Client: This site on acyl-CoA thioesterase from Eubacteriales mixes greasy isoleucine and leucine side chains with charged lysines and glutamates, mostly on helices. How does a nanobody cover the first kind while accommodating the second?

The target sequence: MLFETKIKVRYQETDQMGIAHHSVYPIWYEEARTNFIKFCLNISYSEIEKIGILFPLSKLNCKYIKPALYEDILTIHTFLKNISPVKLEFEYKIYKNNELINTGYTEHPFVNKDFKLINLKKQNLELYNIINSAYKN

The starting nanobody: EVQLQASGGGLVQAGGSLRLSCAASRSLRNFFSVGWYRQAPGKQRELVASITGNIKTDYPDSVKGRFAISRDNAENTVYLQMNSLKPEDTAVYYCNTRTLTGEEFWGQGTQVTVSS

This is the structural model for those sequences.
């Protein structure tokens, strides 16, 4: 399953030359991941937290292929790369004018509010099954 | 608060079709699950169709292959297409939404009556 998020590169995200700083890409991934969860699963991070489940970032990979410039309109394709009972993995592809400029990967273990690892399938079978259905579709 | 308005019920001959509609006062994207339930006189309310996580549809065996749930995000409406109707499908049909945290909202029922 793939979801598209569009962003416009803001002035405050760029350096003196109008080039987006390498550190803003994970923020764009987070926006895209949040949109994926909201629009593909019809849930919010706040709802997941209310049922006692967190999935913090444990691994981040970024590949910078071409720069993004101030006021560029970017399209971020977000994919569920994998799910298991203990973690969730996302992949991101960022395009400018249909040209690939960046790829990303994030890994998110499932934890409780004490940051101890949990098994999502045992904790909330319904939520696990829905995410797994989104992965397989 | 969420308001759900179900409509489209009526009288139909066995073998016929009906389409139920449920208009929501808020975006359907606010709900983890949307669905249709029915209750016949003297019986418990039962699930007829649901969409969970905008992906997974569920149907009991009694209606599988005959009923189809769908949604229209532009019209903020959930539909139930009911084909090959049988007298045992006679019931009041209710639409329902549920958040991930378990909060539920119910519409007013719409009567479906299938004559032999």
């Amino acid at each position: 399953m793939l979801f598209e998020t569009k962003i416009k590169v803001r002035y405050q995200e760029t350096d003196q030359m109008g080039i987006a700083h390498h550190s803003v890409y994970p923020i764009w991934y987070e926006e895209a991941r949040t949109n994926f969860i909201k629009f593909c699963l019809n849930i919010s991070y706040s709802e997941i937290e209310k049922i006692g489940i967190l999935f913090p970032l444990s691994k981040l990979n970024c590949k910078y292929i071409k720069p993004a410039l101030y006021e560029d309109i970017l399209t971020i394709h977000t994919f569920l790369k994998n799910i298991s009972p203990v973690k969730l993995e996302f992949e991101y592809k960022i395009y400018k004018n249909n040209e690939l400029i960046n790829t990303g990967y994030t890994e998110h273990p499932f934890v409780n509010k004490d940051f101890k690892l949990i098994n999502l399938k045992k904790q909330n079978l319904e939520l696990y099954n829905i995410i797994n259905s989104a992965y397989k579709n | 608060e969420v308001q759900l308005q179900a409509s489209g019920g009526g009288l139909v001959q066995a073998g016929g079709s009906l389409r139920l509609s449920c208009a929501a006062s808020r975006s359907l994207r606010n709900f983890f699950s949307v669905g249709w339930y029915r209750q016949a006189p003297g019986k418990q309310r039962e699930l007829v169709a649901s969409i969970t996580g905008n992906i997974k549809t569920d149907y009991p065996d009694s209606v599988k292959g005959r009923f189809a749930i769908s949604r229209d995000n532009a019209e903020n409406t959930v539909y139930l297409q009911m084909n090959s109707l049988k007298p045992e499908d006679t019931a009041v049909y209710y639409c329902n939404t549920r958040t991930l945290t378990g909060e539920e909202f119910w519409g007013q029922g719409t009567q479906v009556t299938v004559s032999s």

Consultant: Each trial tests substitutions against the parent sequence, the best design so far. All structures and outcomes here are computed predictions, and none is measured. Numbering runs sequentially along each chain, not by an antibody scheme.

Client: The first trial changes the binder's CDR2 loop: Thr52 to Leu and Ile55 to Gly. Thr52 rests on target Ile130, and Ile55 on target Met1, Ser133 and Ala134. Could this give a tighter hold?

Consultant: No, the predicted hold is far looser, with no reliable binding pose. Glycine removes a hydrophobic side chain and leucine may crowd its neighbours, so either could be responsible.

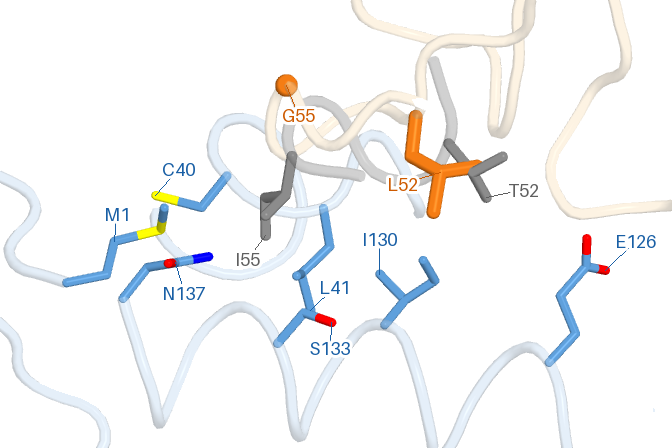
Ile55 to Gly and Thr52 to Leu are overlaid on the parent's pose near target Met1, Ile130 and Ser133, with old side chains gray, new ones orange and target residues blue. Throughout, dashed lines are the polar contacts of just the one model drawn; only those that persist from model to model count as bonds in the text.

Client: Is Ile55 to Trp with Leu100 to Met an improvement? Ile55 has those same contacts, while Leu100, in CDR3, nestles among target Ile43, Glu47, Ile48 and Ile51.

Consultant: No, it's a large predicted step backward. The binder's placement becomes uncertain. Tryptophan may be too big, or flexible methionine may fill the isoleucine patch less snugly.

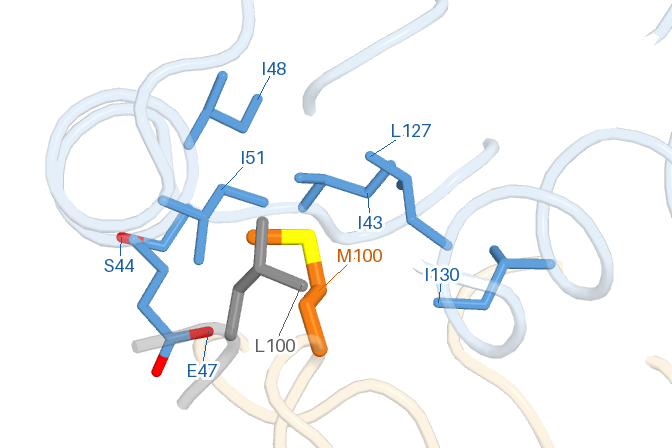
Leu100 to Met is shown with target Ile43, Glu47, Ile48 and Ile51.

Client: Take Phe32 to Pro with Leu100 to Lys. Phe32, in CDR1, lies against target Ile43, Glu126 and Ile130, sharing Ile43 with binder Leu100. Does this variant bind less well?

Consultant: Yes, far less well in the prediction, and no dependable complex emerges. Both substitutions plausibly undermine hydrophobic packing, one removing a ring and the other adding a charge.

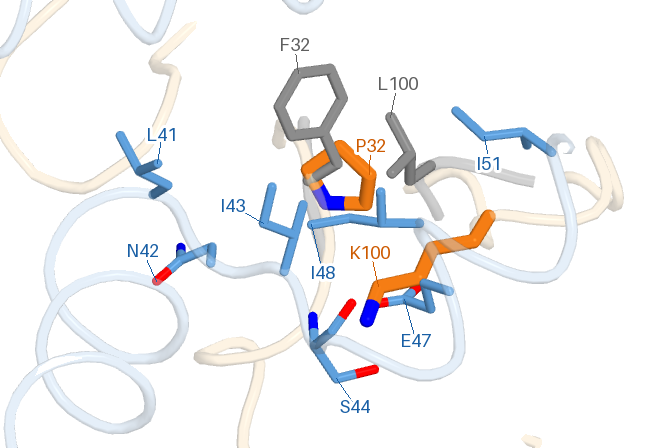
Leu100 to Lys and Phe32 to Pro are overlaid on the parent's pose near target Ile43, Glu47 and Ile51.

Client: Could Ile55 to Phe alone, beside target Met1, Ser133 and Ala134, tighten the hold?

Consultant: No, the modelled hold is much looser, and new contacts can't be assigned. Phenylalanine is hydrophobic too, so shape probably matters here.

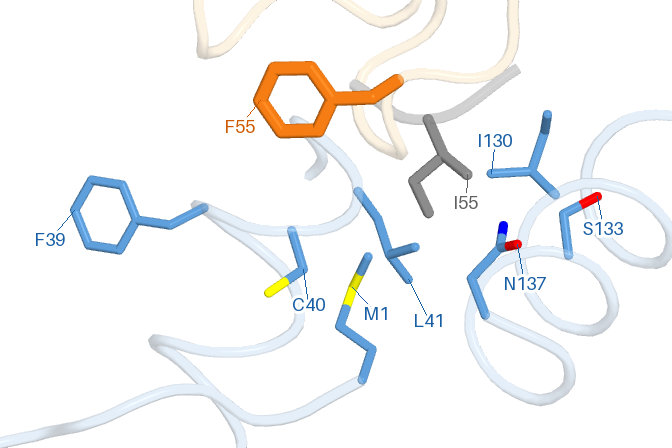
Ile55 to Phe is superimposed on the parent's pose beside target Met1, Ser133 and Asn137.

Client: Binder Asn54, in CDR2, hydrogen-bonds to the backbone of target Phe39 and leans on target Asn42. Is Asn54 to Tyr an improvement?

Consultant: No, it's computed to be a big step backward, without a trustworthy pose. The rigid ring may be too bulky for this spot.

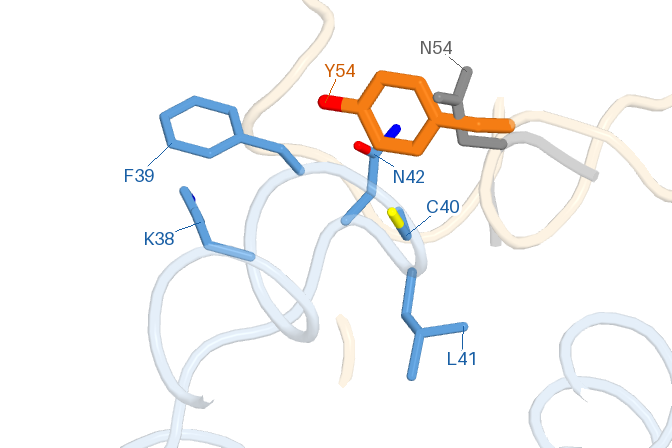
Asn54 to Tyr is overlaid on the parent's pose near target Phe39, Cys40 and Asn42.

Client: Another trial combines Phe32 to Leu, Ile55 to Val, Arg98 to Ile and Leu100 to Tyr. Arg98, in CDR3, forms a salt bridge with target Glu126, and the others supply the packing already described. Is binding weaker?

Consultant: Yes, it's expected to be far weaker, with no settled arrangement. Isoleucine can't form that salt bridge and the hydrophobic side chains change size, but no single cause can be picked out.

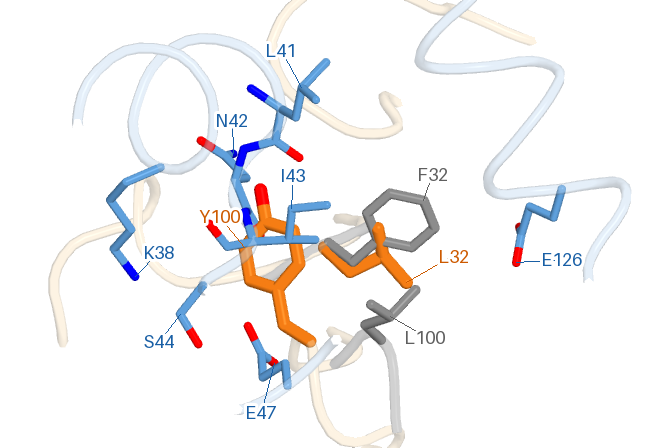
Leu100 to Tyr and Phe32 to Leu are placed on the parent's pose near target Ile43, Glu47 and Glu126.

Client: Binder Gly53, in CDR2, only grazes target Cys40, Leu41 and Ile130. Could Gly53 to Ser give a firmer grip?

Consultant: No, the predicted grip is far looser, and the docking is unreliable. Perhaps there is no room for even a small side chain, or the loop needs backbone angles that favor glycine.

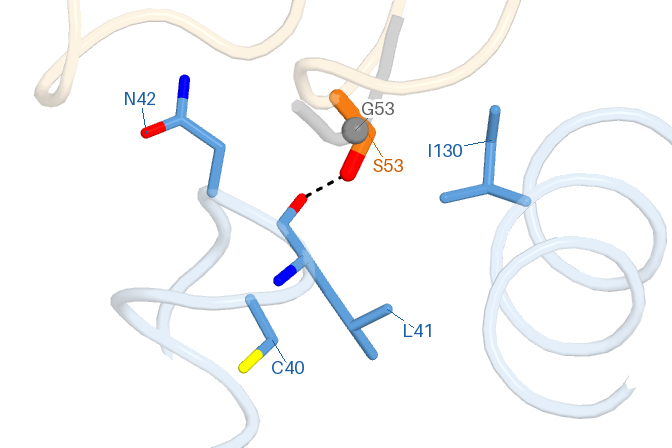
Gly53 to Ser appears with target Cys40, Leu41, Asn42 and Ile130.

Client: Consider Leu28 to Phe, Phe32 to Trp, Lys56 to Arg and Thr101 to Pro. Leu28 in CDR1 brushes target Asn42, Phe32 and CDR2's Lys56 both meet target Ile130, and Thr101 in CDR3 rests on target Lys50. Is this an improvement?

Consultant: No, the model puts it far behind and finds no convincing pose. Larger rings could clash, or proline could distort CDR3, but those effects can't be separated.

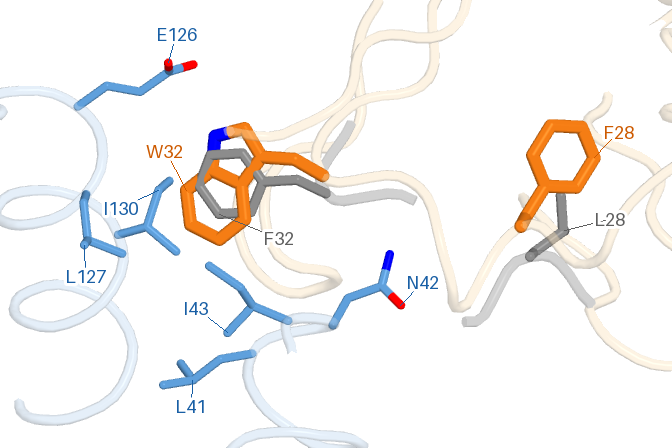
Phe32 to Trp and Leu28 to Phe are shown with target Asn42, Ile43, Glu126 and Ile130.

Client: What about Asn30 to Asp with Gly102 to Lys? Asn30 in CDR1 skims target Lys38 and Glu47, while Gly102 in CDR3 has no lasting contact. Does this bind less well?

Consultant: No, it's predicted to bind better, and both substitutions enter the parent sequence. Asp30 skims the same residues, Lys102 finds no steady partner, and binder Phe31 loses its backbone hydrogen bond to target Asn42. Those contacts don't explain the gain, though longer-range charge attraction might.

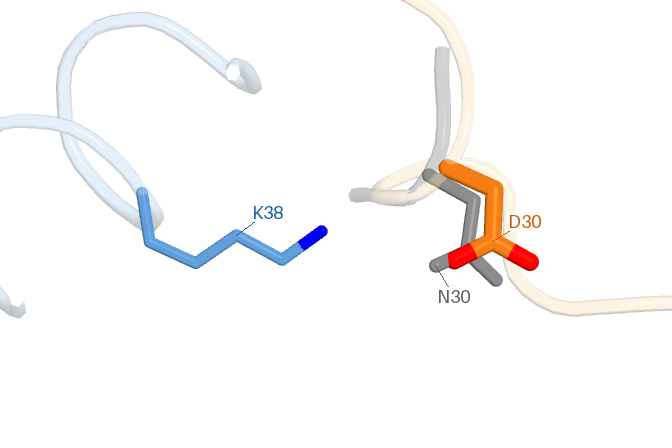
Asn30 to Asp is shown beside target Lys38.

Client: Now take Phe32 to Ile, Gly53 to Ser, Leu100 to Phe and Thr101 to Ile. Phe32 and Leu100 cover the target's isoleucines, Gly53 lies near target Cys40, and Thr101 meets target Lys50. Could the hold tighten?

Consultant: No, the computed hold is far looser, with no clear placement. Ser53 was damaging by itself earlier and may suffice to explain this, leaving the others hard to judge.

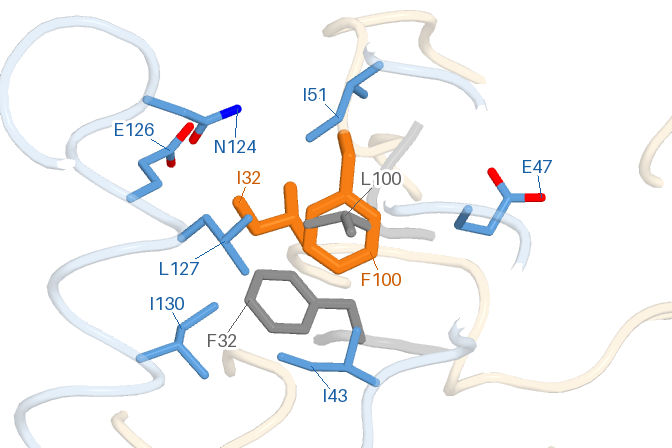
Leu100 to Phe and Phe32 to Ile appear with target Ile43, Ile51, Leu127 and Ile130.

Client: Is Gly53 to Ile an improvement, given how lightly glycine touches target Cys40, Leu41 and Ile130?

Consultant: No, it's a major predicted setback, lacking a credible pose. Both a small polar and a larger hydrophobic side chain fare badly, which suggests a need for glycine's size or flexibility.

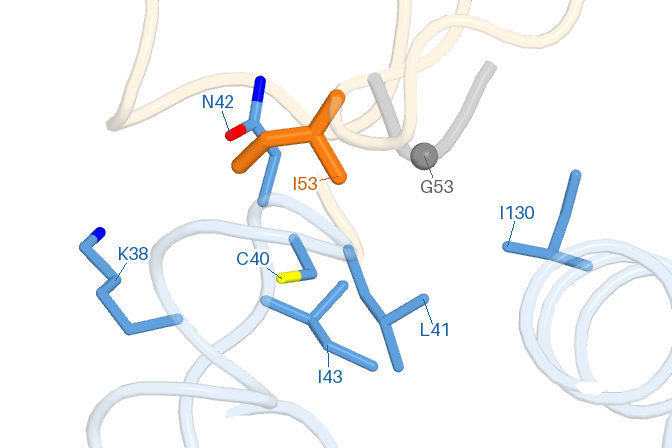
Gly53 to Ile is overlaid on the parent's pose near target Cys40, Leu41 and Ile130.

Client: Binder Leu100 touches target Glu47 as well as the isoleucines around it. Does the Leu100 to Arg variant bind less well?

Consultant: Yes, far less well by prediction, and its contacts are unresolved. Burying a charge among isoleucines probably costs more than pairing with the glutamate could repay.

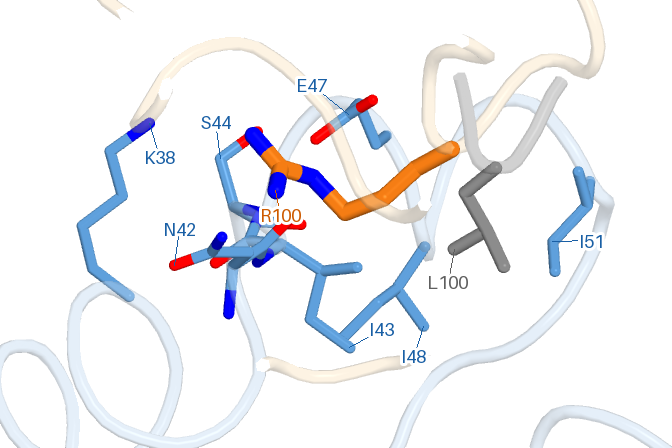
Leu100 to Arg is superimposed on the parent's pose near target Ile43, Glu47, Ile48 and Ile51.

Client: Binder Asp30 sits just within reach of target Lys38 and Glu47. Could Asp30 to Glu give a tighter hold?

Consultant: No, the modelled hold is looser, so Asp30 stays. Glu30 still grazes target Glu47 but loses Lys38, although binder Phe31 regains its hydrogen bond to target Asn42. The longer side chain may position its charge less favorably.

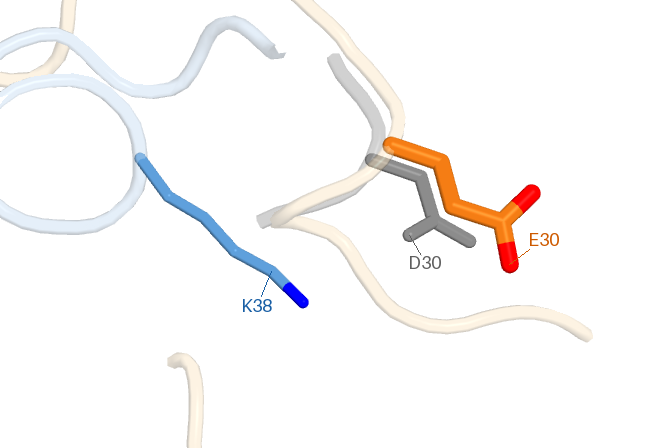
Asp30 to Glu is shown beside target Lys38.

Client: Binder Arg29, in CDR1, makes a backbone hydrogen bond to target Lys38 and lies against target Phe39. Is Arg29 to His an improvement?

Consultant: Yes, a predicted improvement, and it joins the parent sequence. His29 keeps both interactions and adds a hydrogen bond to target Asn42, while binder Thr101 gains packing against target Glu47. The compact ring probably suits a spot offering both an aromatic surface and a polar partner.

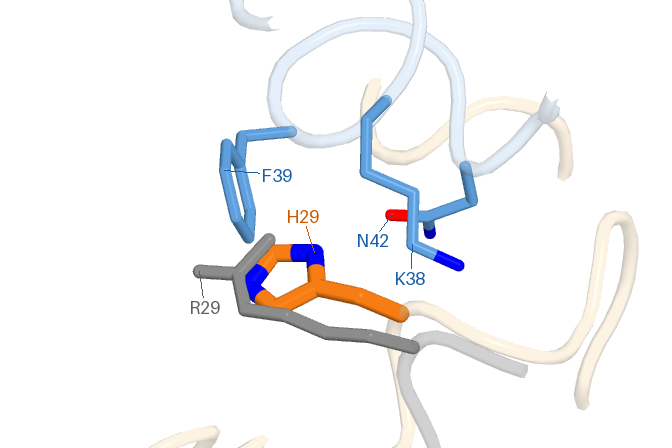
Arg29 to His appears with target Lys38, Phe39 and Asn42.

Client: Consider Asn54 to Leu, Lys56 to Glu, Thr101 to Leu and Glu104 to Gln. Asn54 bonds to the backbone of target Phe39, Lys56 rests on target Ile130, Thr101 meets target Glu47 and Lys50, and Glu104 in CDR3 has no regular partner. Does this bind less well?

Consultant: No, it's expected to bind better, and all four carry forward. Leu54 trades the hydrogen bond for packing against target Met1 and Cys40. Glu56 keeps target Ile130 and both touches and hydrogen-bonds to target Ser133. Leu101 retains threonine's partners, and Gln104 still has none.

Elsewhere, binder His29 gains a hydrogen bond to the backbone of target Phe39, and binder Gly53 a backbone bond to target Asn42. Binder Ile55 shifts from target Ser133 and Ala134 to Asn137, and binder Leu100 loses a backbone bond to target Glu47. A better-seated CDR2 may explain the gain, but no substitution earns individual credit.

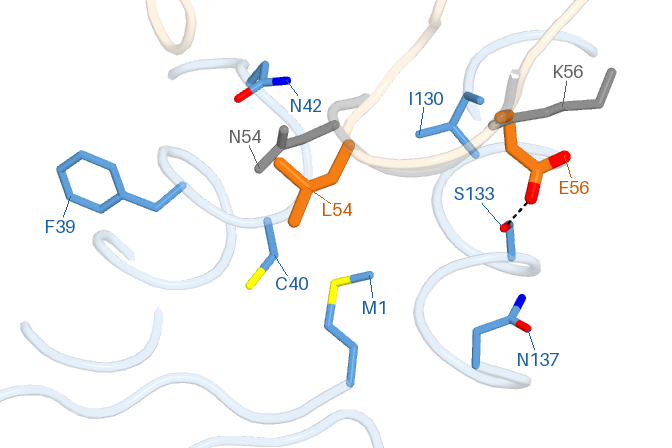
Asn54 to Leu and Lys56 to Glu are shown with target Met1, Cys40, Ile130 and Ser133.

Client: Which design comes out best overall?

Consultant: That one, which is predicted to bind far better than the start: EVQLQASGGGLVQAGGSLRLSCAASRSLHDFFSVGWYRQAPGKQRELVASITGLIETDYPDSVKGRFAISRDNAENTVYLQMNSLKPEDTAVYYCNTRTLLKEQFWGQGTQVTVSS

It carries His29, Asp30, Leu54, Glu56, Leu101, Lys102 and Gln104. Its confidently modelled interface includes salt bridges from binder Asp30 to target Lys38 and from binder Lys102 to target Glu126, neither evident when those substitutions first appear.

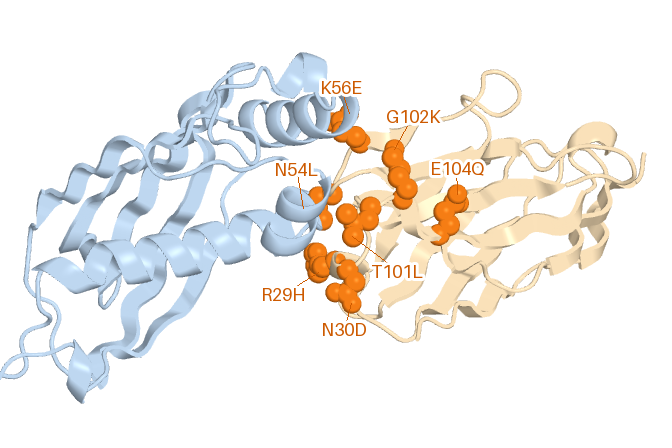
The whole final complex is shown with the target pale blue, the binder pale orange and side chains that differ from the start as orange spheres.

Client: So what does this target want from a binder?

Consultant: The predictions favor a closely fitted hydrophobic centre: binder Phe32 against target Ile43, Leu127 and Ile130, and binder Leu100 against target Ile43, Ile48 and Ile51. In CDR2 they favor keeping Gly53 and aliphatic Ile55, with Thr52 alongside.

Around that centre they favor matched polar groups: binder His29 for target Phe39 and Asn42, the short acid Asp30 for target Lys38, and positive Arg98 and Lys102 for target Glu126. Binder Leu54, Glu56 and Leu101 are supported only as part of a group, as is Lys102.

They argue against a side chain at binder position 53, aromatic rings at 54 or 55, a positive charge at 100 and a longer acid at 30. Every variant replacing Phe32 also fares badly, though always alongside other substitutions.